Client: A phenylalanine lies among leucines, isoleucines and methionines on a largely helical face of my target, a MerR family transcriptional regulator from Bacillales. I have an 82-residue minibinder for that face.

Target sequence: MKRISQRRVSHLIESLRDKKVMMIGTVAEITGLSERQIRYYEQKQLIFPFRTATGNRKYSFSDIEKLIEIAEKVEEGVRTSEILEDLNRAERSSISNKELIQGQINSHFRQSGRK

Starting binder: MRERIERLLAQAEYLKATVRDAMENGIDDPQSQQAMRNLILIIIRSKDFLKDPEGADRDALDLIAEILTLMHGLIFEHIREN

Consultant: That is the target's Phe61, and the binder approaches mainly with its second and third helices. Both the complexes and the binding outcomes we discuss come from computation, with nothing measured. The best design so far is our baseline, and every mutation is in the binder.

Client: Take arginine 20 to glutamate in the first helix and phenylalanine 49 to methionine in the second. Arg20 lies against the target's Lys115, and Phe49 against its Val21. Would you keep this variant or drop it?

Consultant: Keep it; predicted binding improves, so it becomes the baseline. Glu20 only grazes the target's Arg114, and Met49 has no lasting contact. Relieving repulsion between positive charges may help, but neither mutation can be credited alone.

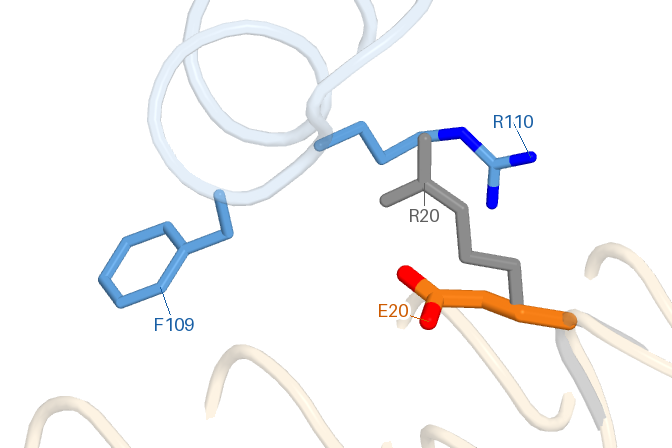
Arginine 20 to glutamate near target Phe109 and Arg110, old binder overlaid on the new pose, with the old side chain gray, the new orange and target residues blue. Only one of the repeated predictions is pictured each time, with dashes for its possible hydrogen bonds; the text goes by what most predictions agree on, which may be fewer bonds.

Client: In the second helix, Asn38 touches the target's Ile13, and Ile40 its Asn106 and Phe109. Could asparagine 38 to leucine with isoleucine 40 to leucine weaken the interaction?

Consultant: Yes, it likely weakens it greatly. The variant has no reliable modelled placement, so its contacts are unknown. Shape may matter more here than added hydrophobicity.

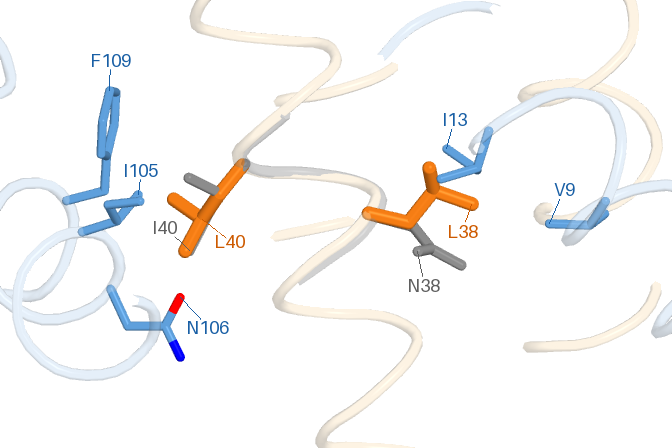
Asparagine 38 to leucine and isoleucine 40 to leucine, overlaid on the earlier pose near target Ile13, Asn106 and Phe109.

Client: Met23 in the first helix brushes the target's Arg114, while Ile44 in the second nestles against its Ile30, Phe61 and Phe109. Is complex formation favoured or disfavoured by methionine 23 to tyrosine with isoleucine 44 to tyrosine?

Consultant: Disfavoured, in the prediction. Tyr23 makes no regular contact, and Tyr44 keeps Ile30 but loses both phenylalanines. Its bulky, polar-tipped ring may fit that hydrophobic patch poorly.

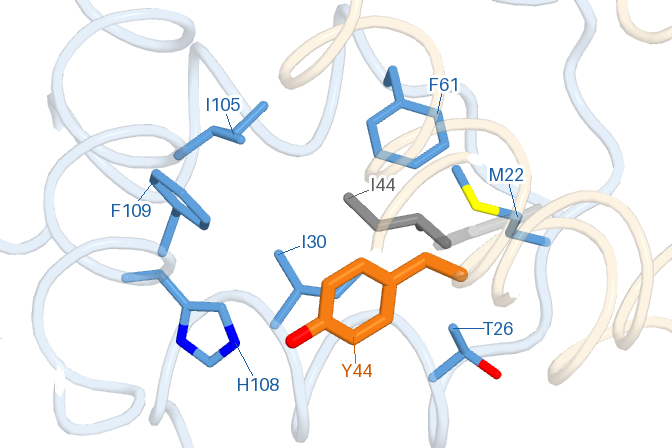
Isoleucine 44 to tyrosine, with target Ile30, Phe61 and Phe109.

Client: Met71, in the third helix, rests on the target's Val9. Would methionine 71 to phenylalanine bind better or worse than the baseline?

Consultant: Far worse, by prediction. Phe71 still meets Val9, so the contacts alone don't explain it. Perhaps a rigid ring crowds a space that a flexible chain can negotiate.

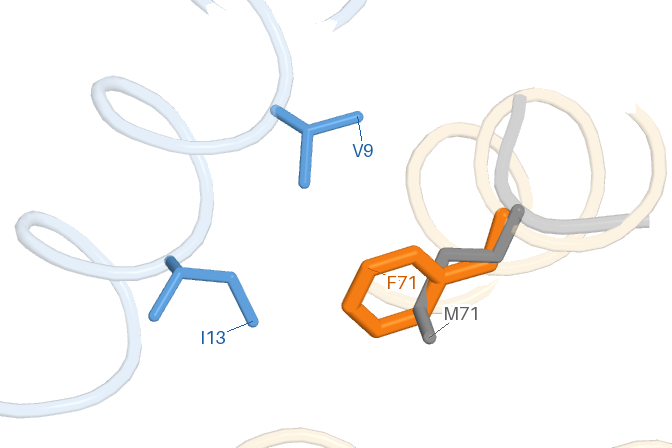
Methionine 71 to phenylalanine, with target Val9 and Ile13.

Client: In the second helix, Leu41 sits against the target's Leu16, Arg17 and Phe61, and Ile43 against its Phe109. Is leucine 41 to glutamate with isoleucine 43 to phenylalanine tolerated without loss of affinity?

Consultant: No, much of the predicted affinity is lost, and no dependable binding arrangement emerges. Burying a charge among hydrophobic side chains is probably costly, though the new ring could also interfere.

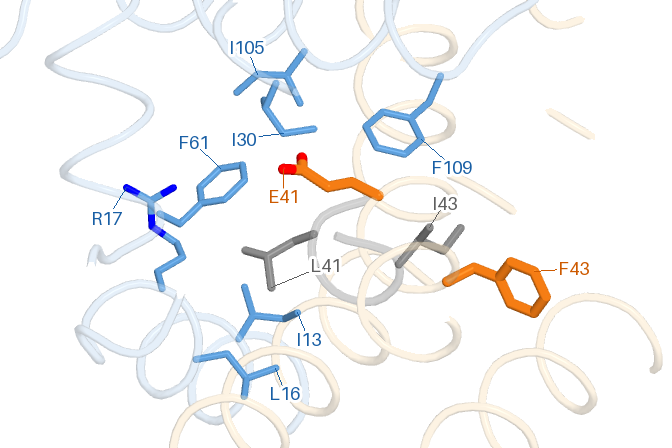
Leucine 41 to glutamate and isoleucine 43 to phenylalanine, overlaid on the earlier pose near target Leu16, Phe61 and Phe109.

Client: Arg37 in the second helix touches the target's Gln102, and Ala60 in the third just reaches its Leu16. Could you check whether arginine 37 to asparagine with alanine 60 to phenylalanine gives the target a stronger partner?

Consultant: No, a weaker one is predicted. Asn37 hydrogen-bonds to the target's Asn106 and Phe60 leans on Leu16, but the binder's Leu41 and Ile64 both lose Leu16. The ring may displace better packing.

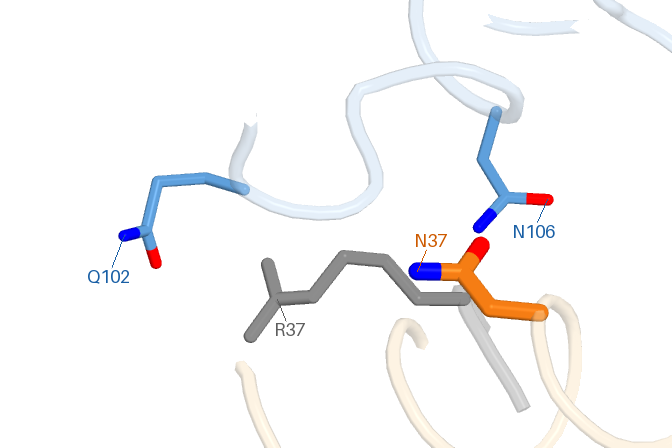
Arginine 37 to asparagine, with target Gln102 and Asn106.

Client: Gln31, in the second helix, skims the target's Lys2 and Gln6. Would you keep or drop glutamine 31 to glutamate?

Consultant: Either way; predicted binding doesn't shift, so the baseline stands. Glu31 forms a salt bridge with Lys2, but at the interface's edge, water may compete away the benefit.

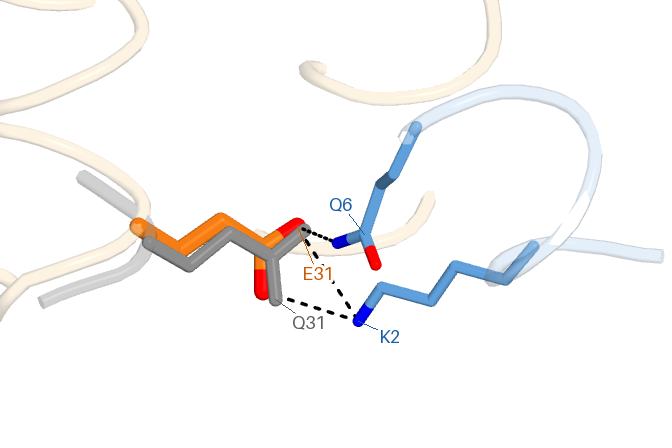
Glutamine 31 to glutamate, with target Lys2 and Gln6.

Client: Leu63, in the third helix, lies on the target's Leu12 and Leu16. Could leucine 63 to isoleucine weaken the interaction?

Consultant: Unlikely; it should strengthen it, and this variant becomes the baseline. Ile63 touches the same leucines, while the binder's Ile64 loses Leu16, so the contacts offer no clear reason. Branching nearer the backbone may simply fit better.

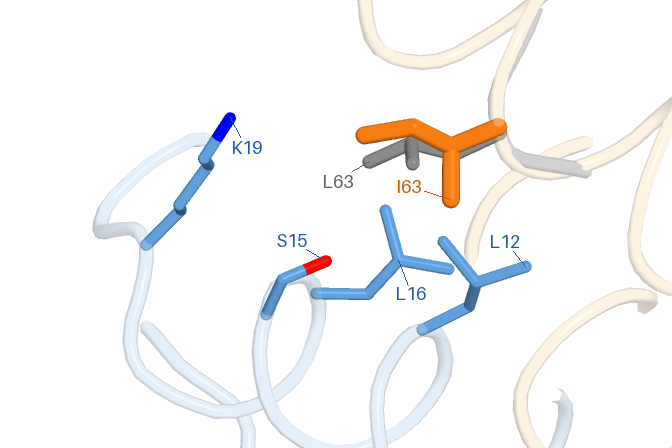
Leucine 63 to isoleucine, with target Leu12 and Leu16.

Client: Gln31 still skims the target's Lys2 and Gln6, and Leu41 now contacts its Ile13, Leu16, Arg17 and Phe61. Does glutamine 31 to asparagine with leucine 41 to glutamine favour or disfavour the complex?

Consultant: It is predicted to disfavour it strongly. Asn31 just reaches Gln6, Gln41 retains only Phe61, and the binder's Ile40 and Ile43 lose Phe109. Both polar replacements of Leu41 accompany large losses, suggesting it needs to be hydrophobic, although neither comes alone.

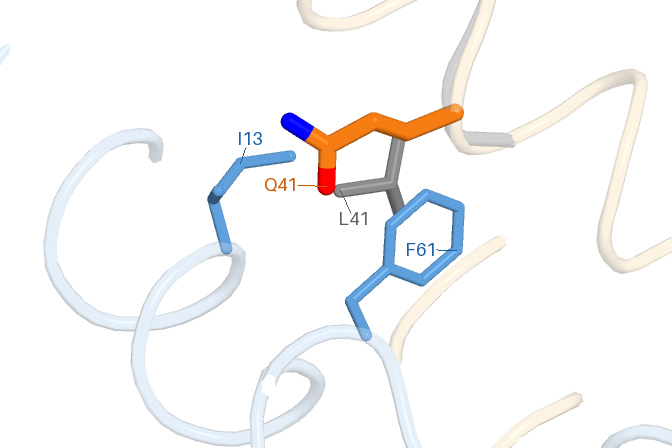
Leucine 41 to glutamine, old binder overlaid on the new pose, with target Ile13 and Phe61.

Client: Back to Met71, on the target's Val9. Would methionine 71 to glutamine bind better or worse?

Consultant: Neither; predicted binding is about the same, and the baseline stays. Gln71 hardly reaches Val9, so that contact seems dispensable. Given the phenylalanine result, avoiding bulk probably matters more than hydrophobicity.

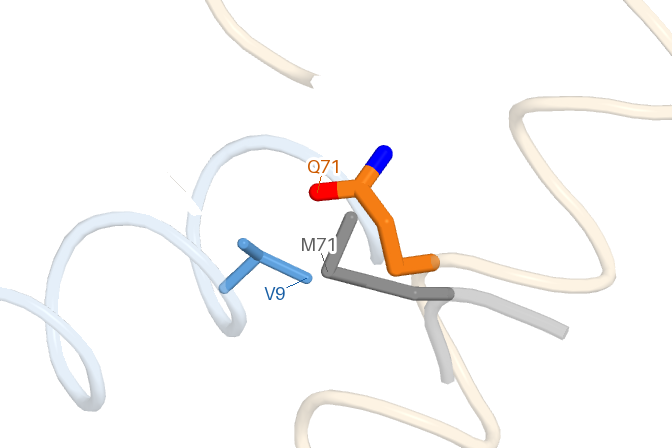
Methionine 71 to glutamine, with target Val9.

Client: With Ile63 in place, Gln31 remains at the fringe of the target's Lys2 and Gln6. Is glutamine 31 to glutamate tolerated on this baseline?

Consultant: Yes, with predicted affinity unchanged, so it isn't adopted here. Glu31 pairs with Lys2 and also hydrogen-bonds to Gln6, but these peripheral bonds apparently add little.

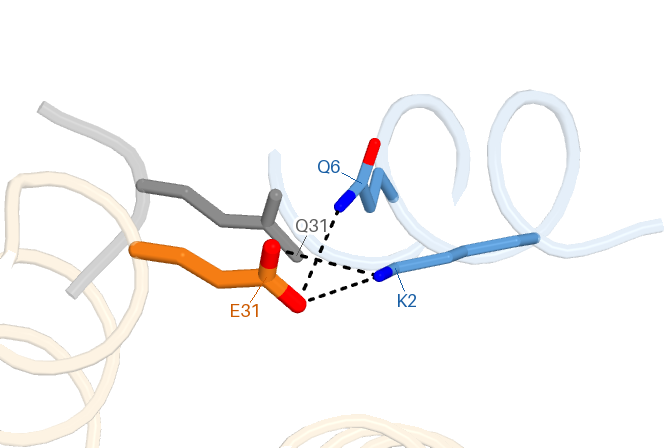
Glutamine 31 to glutamate, with target Lys2 and Gln6.

Client: Asp48 in the second helix touches the target's Met22 and hydrogen-bonds to its Thr26 and Met23 backbone. Glu66 in the third pairs with the target's Arg8 and touches its Leu12. Does aspartate 48 to phenylalanine with glutamate 66 to aspartate make a stronger partner?

Consultant: No, a far weaker one in the model. Phe48 touches Met22 and Thr26 but cannot make those hydrogen bonds, and the shorter Asp66 loses the salt bridge. Packing on the target's Leu16 and Phe109 also thins. Either lost polar anchor could be responsible.

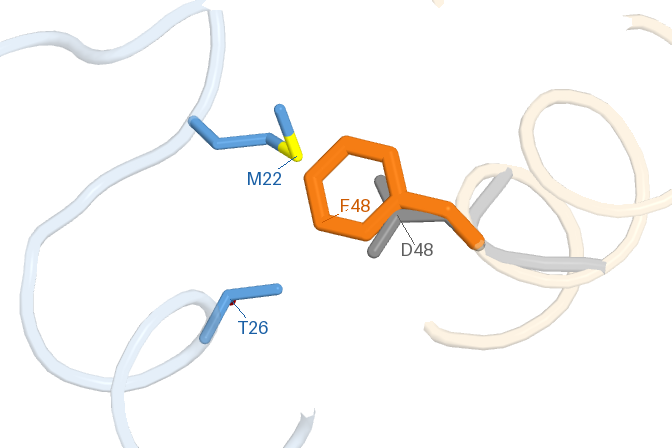
Aspartate 48 to phenylalanine, old binder overlaid on the new pose, with target Met22 and Thr26.

Client: Lys47, in the second helix, has no consistent target contact. Would you keep or drop lysine 47 to glutamate?

Consultant: Drop it; predicted binding suffers. Glu47 gains a salt bridge with the target's Arg114, which leaves the loss unexplained. A new ion pair is no guarantee of improvement.

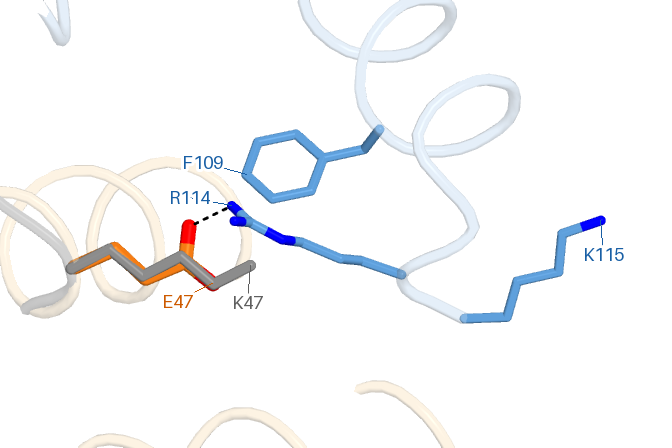
Lysine 47 to glutamate, with target Phe109, Arg114 and Lys115.

Client: On that helix, Arg37 touches the target's Gln102, and Lys51 its Met23. Could arginine 37 to glutamate with lysine 51 to arginine weaken the interaction?

Consultant: Unlikely; it should stay similar, leaving the baseline as it is. Glu37 keeps Gln102. Arg51 adds hydrogen bonds to the target's Gly25 backbone and Thr26, plus a salt bridge with its Glu29. These may be worth little, or the mutations may offset each other.

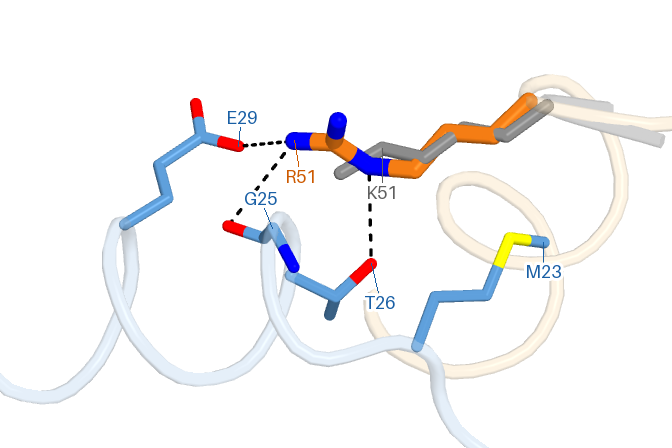
Lysine 51 to arginine, with target Met23, Gly25, Thr26 and Glu29.

Client: The binder's Met23 now has no regular contact, and Leu74 in the third helix lies along the target's Lys2, Ser5 and Gln6. Is the complex favoured by methionine 23 to lysine with leucine 74 to tryptophan?

Consultant: Disfavoured, as modelled. Lys23 brings positive charge near the target's Arg110, and Trp74 keeps Lys2 and Gln6 but loses Ser5. Repulsion, excess bulk or both could explain it.

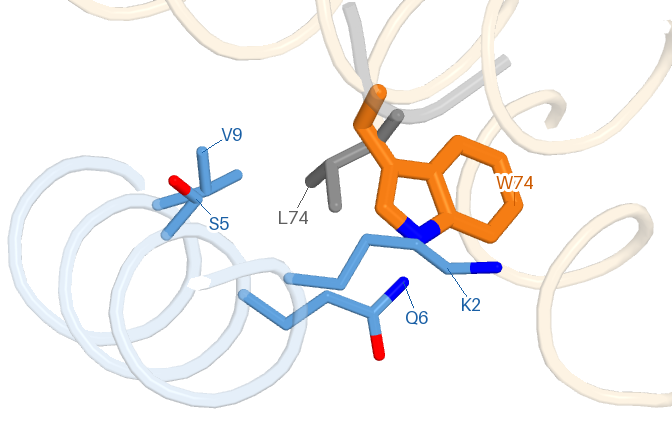
Leucine 74 to tryptophan, with target Lys2, Ser5 and Gln6.

Client: Arg45, in the second helix, hydrogen-bonds to the target's Leu16 backbone and touches its Val21 and Met22, while Gln31 grazes its Lys2 and Gln6. Would glutamine 31 to glutamate with arginine 45 to glutamine bind better or worse?

Consultant: Better, by prediction, and both mutations enter the baseline. Glu31 pairs with Lys2, and Gln45 keeps the backbone bond while resting against Leu16 and Met22. The binder's Asp57, Ala60 and Ile64 gain contact with the target's Val21, Lys19 and Leu16, respectively. Since Glu31 alone changes little, Gln45 is the likelier cause, perhaps because a shorter, neutral side chain lets the surfaces close.

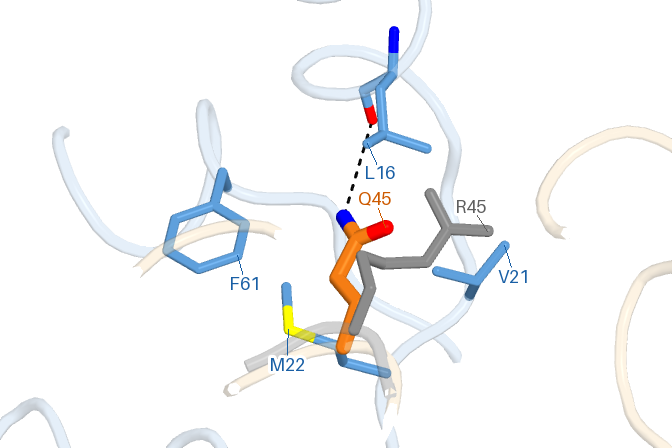
Arginine 45 to glutamine, with target Leu16, Val21 and Met22.

Client: Ser32 in the second helix makes no lasting contact, and Leu70 in the third covers the target's Arg8 and Val9. Is serine 32 to asparagine with leucine 70 to isoleucine tolerated?

Consultant: Yes, with computed affinity unchanged, so neither is carried forward. Asn32 stays out of contact, and Ile70 adds the target's Ser5. Either branched side chain seems to serve there.

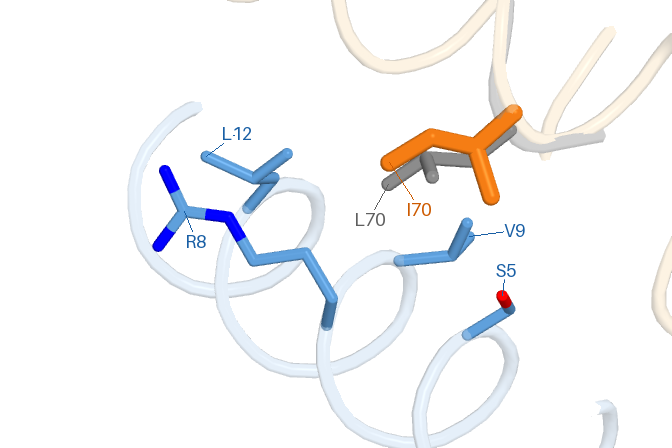
Leucine 70 to isoleucine, with target Ser5, Arg8 and Val9.

Client: Ala17 in the first helix has no stable target contact, and Met71 still meets the target's Val9. Does alanine 17 to glycine with methionine 71 to glutamine give a stronger partner?

Consultant: No, an equivalent one is expected, and the baseline holds. Gly17 stays clear of the target and Gln71 only brushes Val9, again suggesting that this contact contributes little.

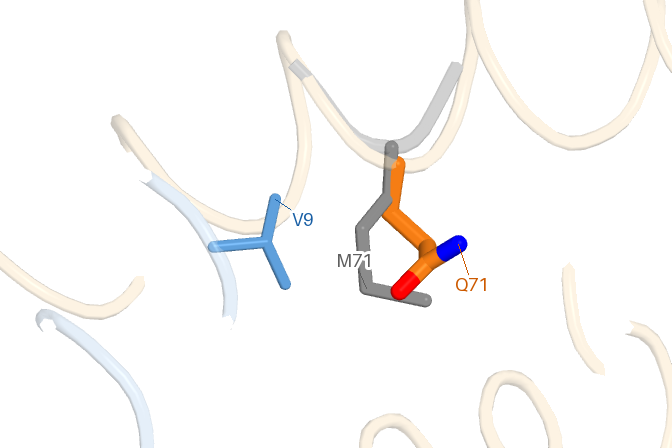
Methionine 71 to glutamine, with target Val9.

Client: Which design comes out best overall?

Consultant: The one carrying Glu20, Glu31, Gln45, Met49 and Ile63. It has a confidently modelled interface and is predicted to bind far better than the start.

Final binder: MRERIERLLAQAEYLKATVEDAMENGIDDPESQQAMRNLILIIIQSKDMLKDPEGADRDALDIIAEILTLMHGLIFEHIREN

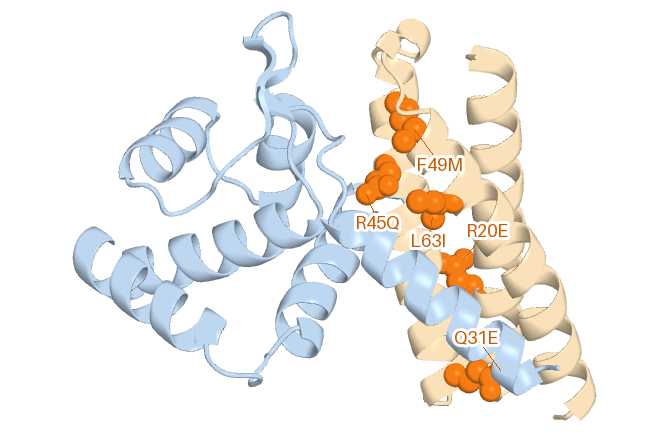
The final complex, with the target pale blue, the binder pale orange and side chains that differ from the start as orange spheres.

Client: What does this target want from a binder?

Consultant: The predictions favour a hydrophobic core of branched aliphatic side chains. The binder's Ile40, Leu41 and Ile44 cover the target's Leu16, Ile30, Phe61 and Phe109. Its Ile63, Ile67 and Leu70 follow the target helix from Val9 to Leu16, with isoleucine preferred over leucine at 63.

Around that core, they favour glutamine at binder position 45, bonded to the target's Leu16 backbone, and keeping Asp48 on the target's Met23 backbone and Thr26, and Glu66 on its Arg8. Additional peripheral salt bridges bring no predicted gain by themselves.

They argue against phenylalanine at binder position 71 and glutamate at 47. More tentatively, because those mutations come in pairs, they discourage polar residues at 41, aromatic rings at 44, 48, 60 and 74, and positive charge facing the target's basic C-terminal end.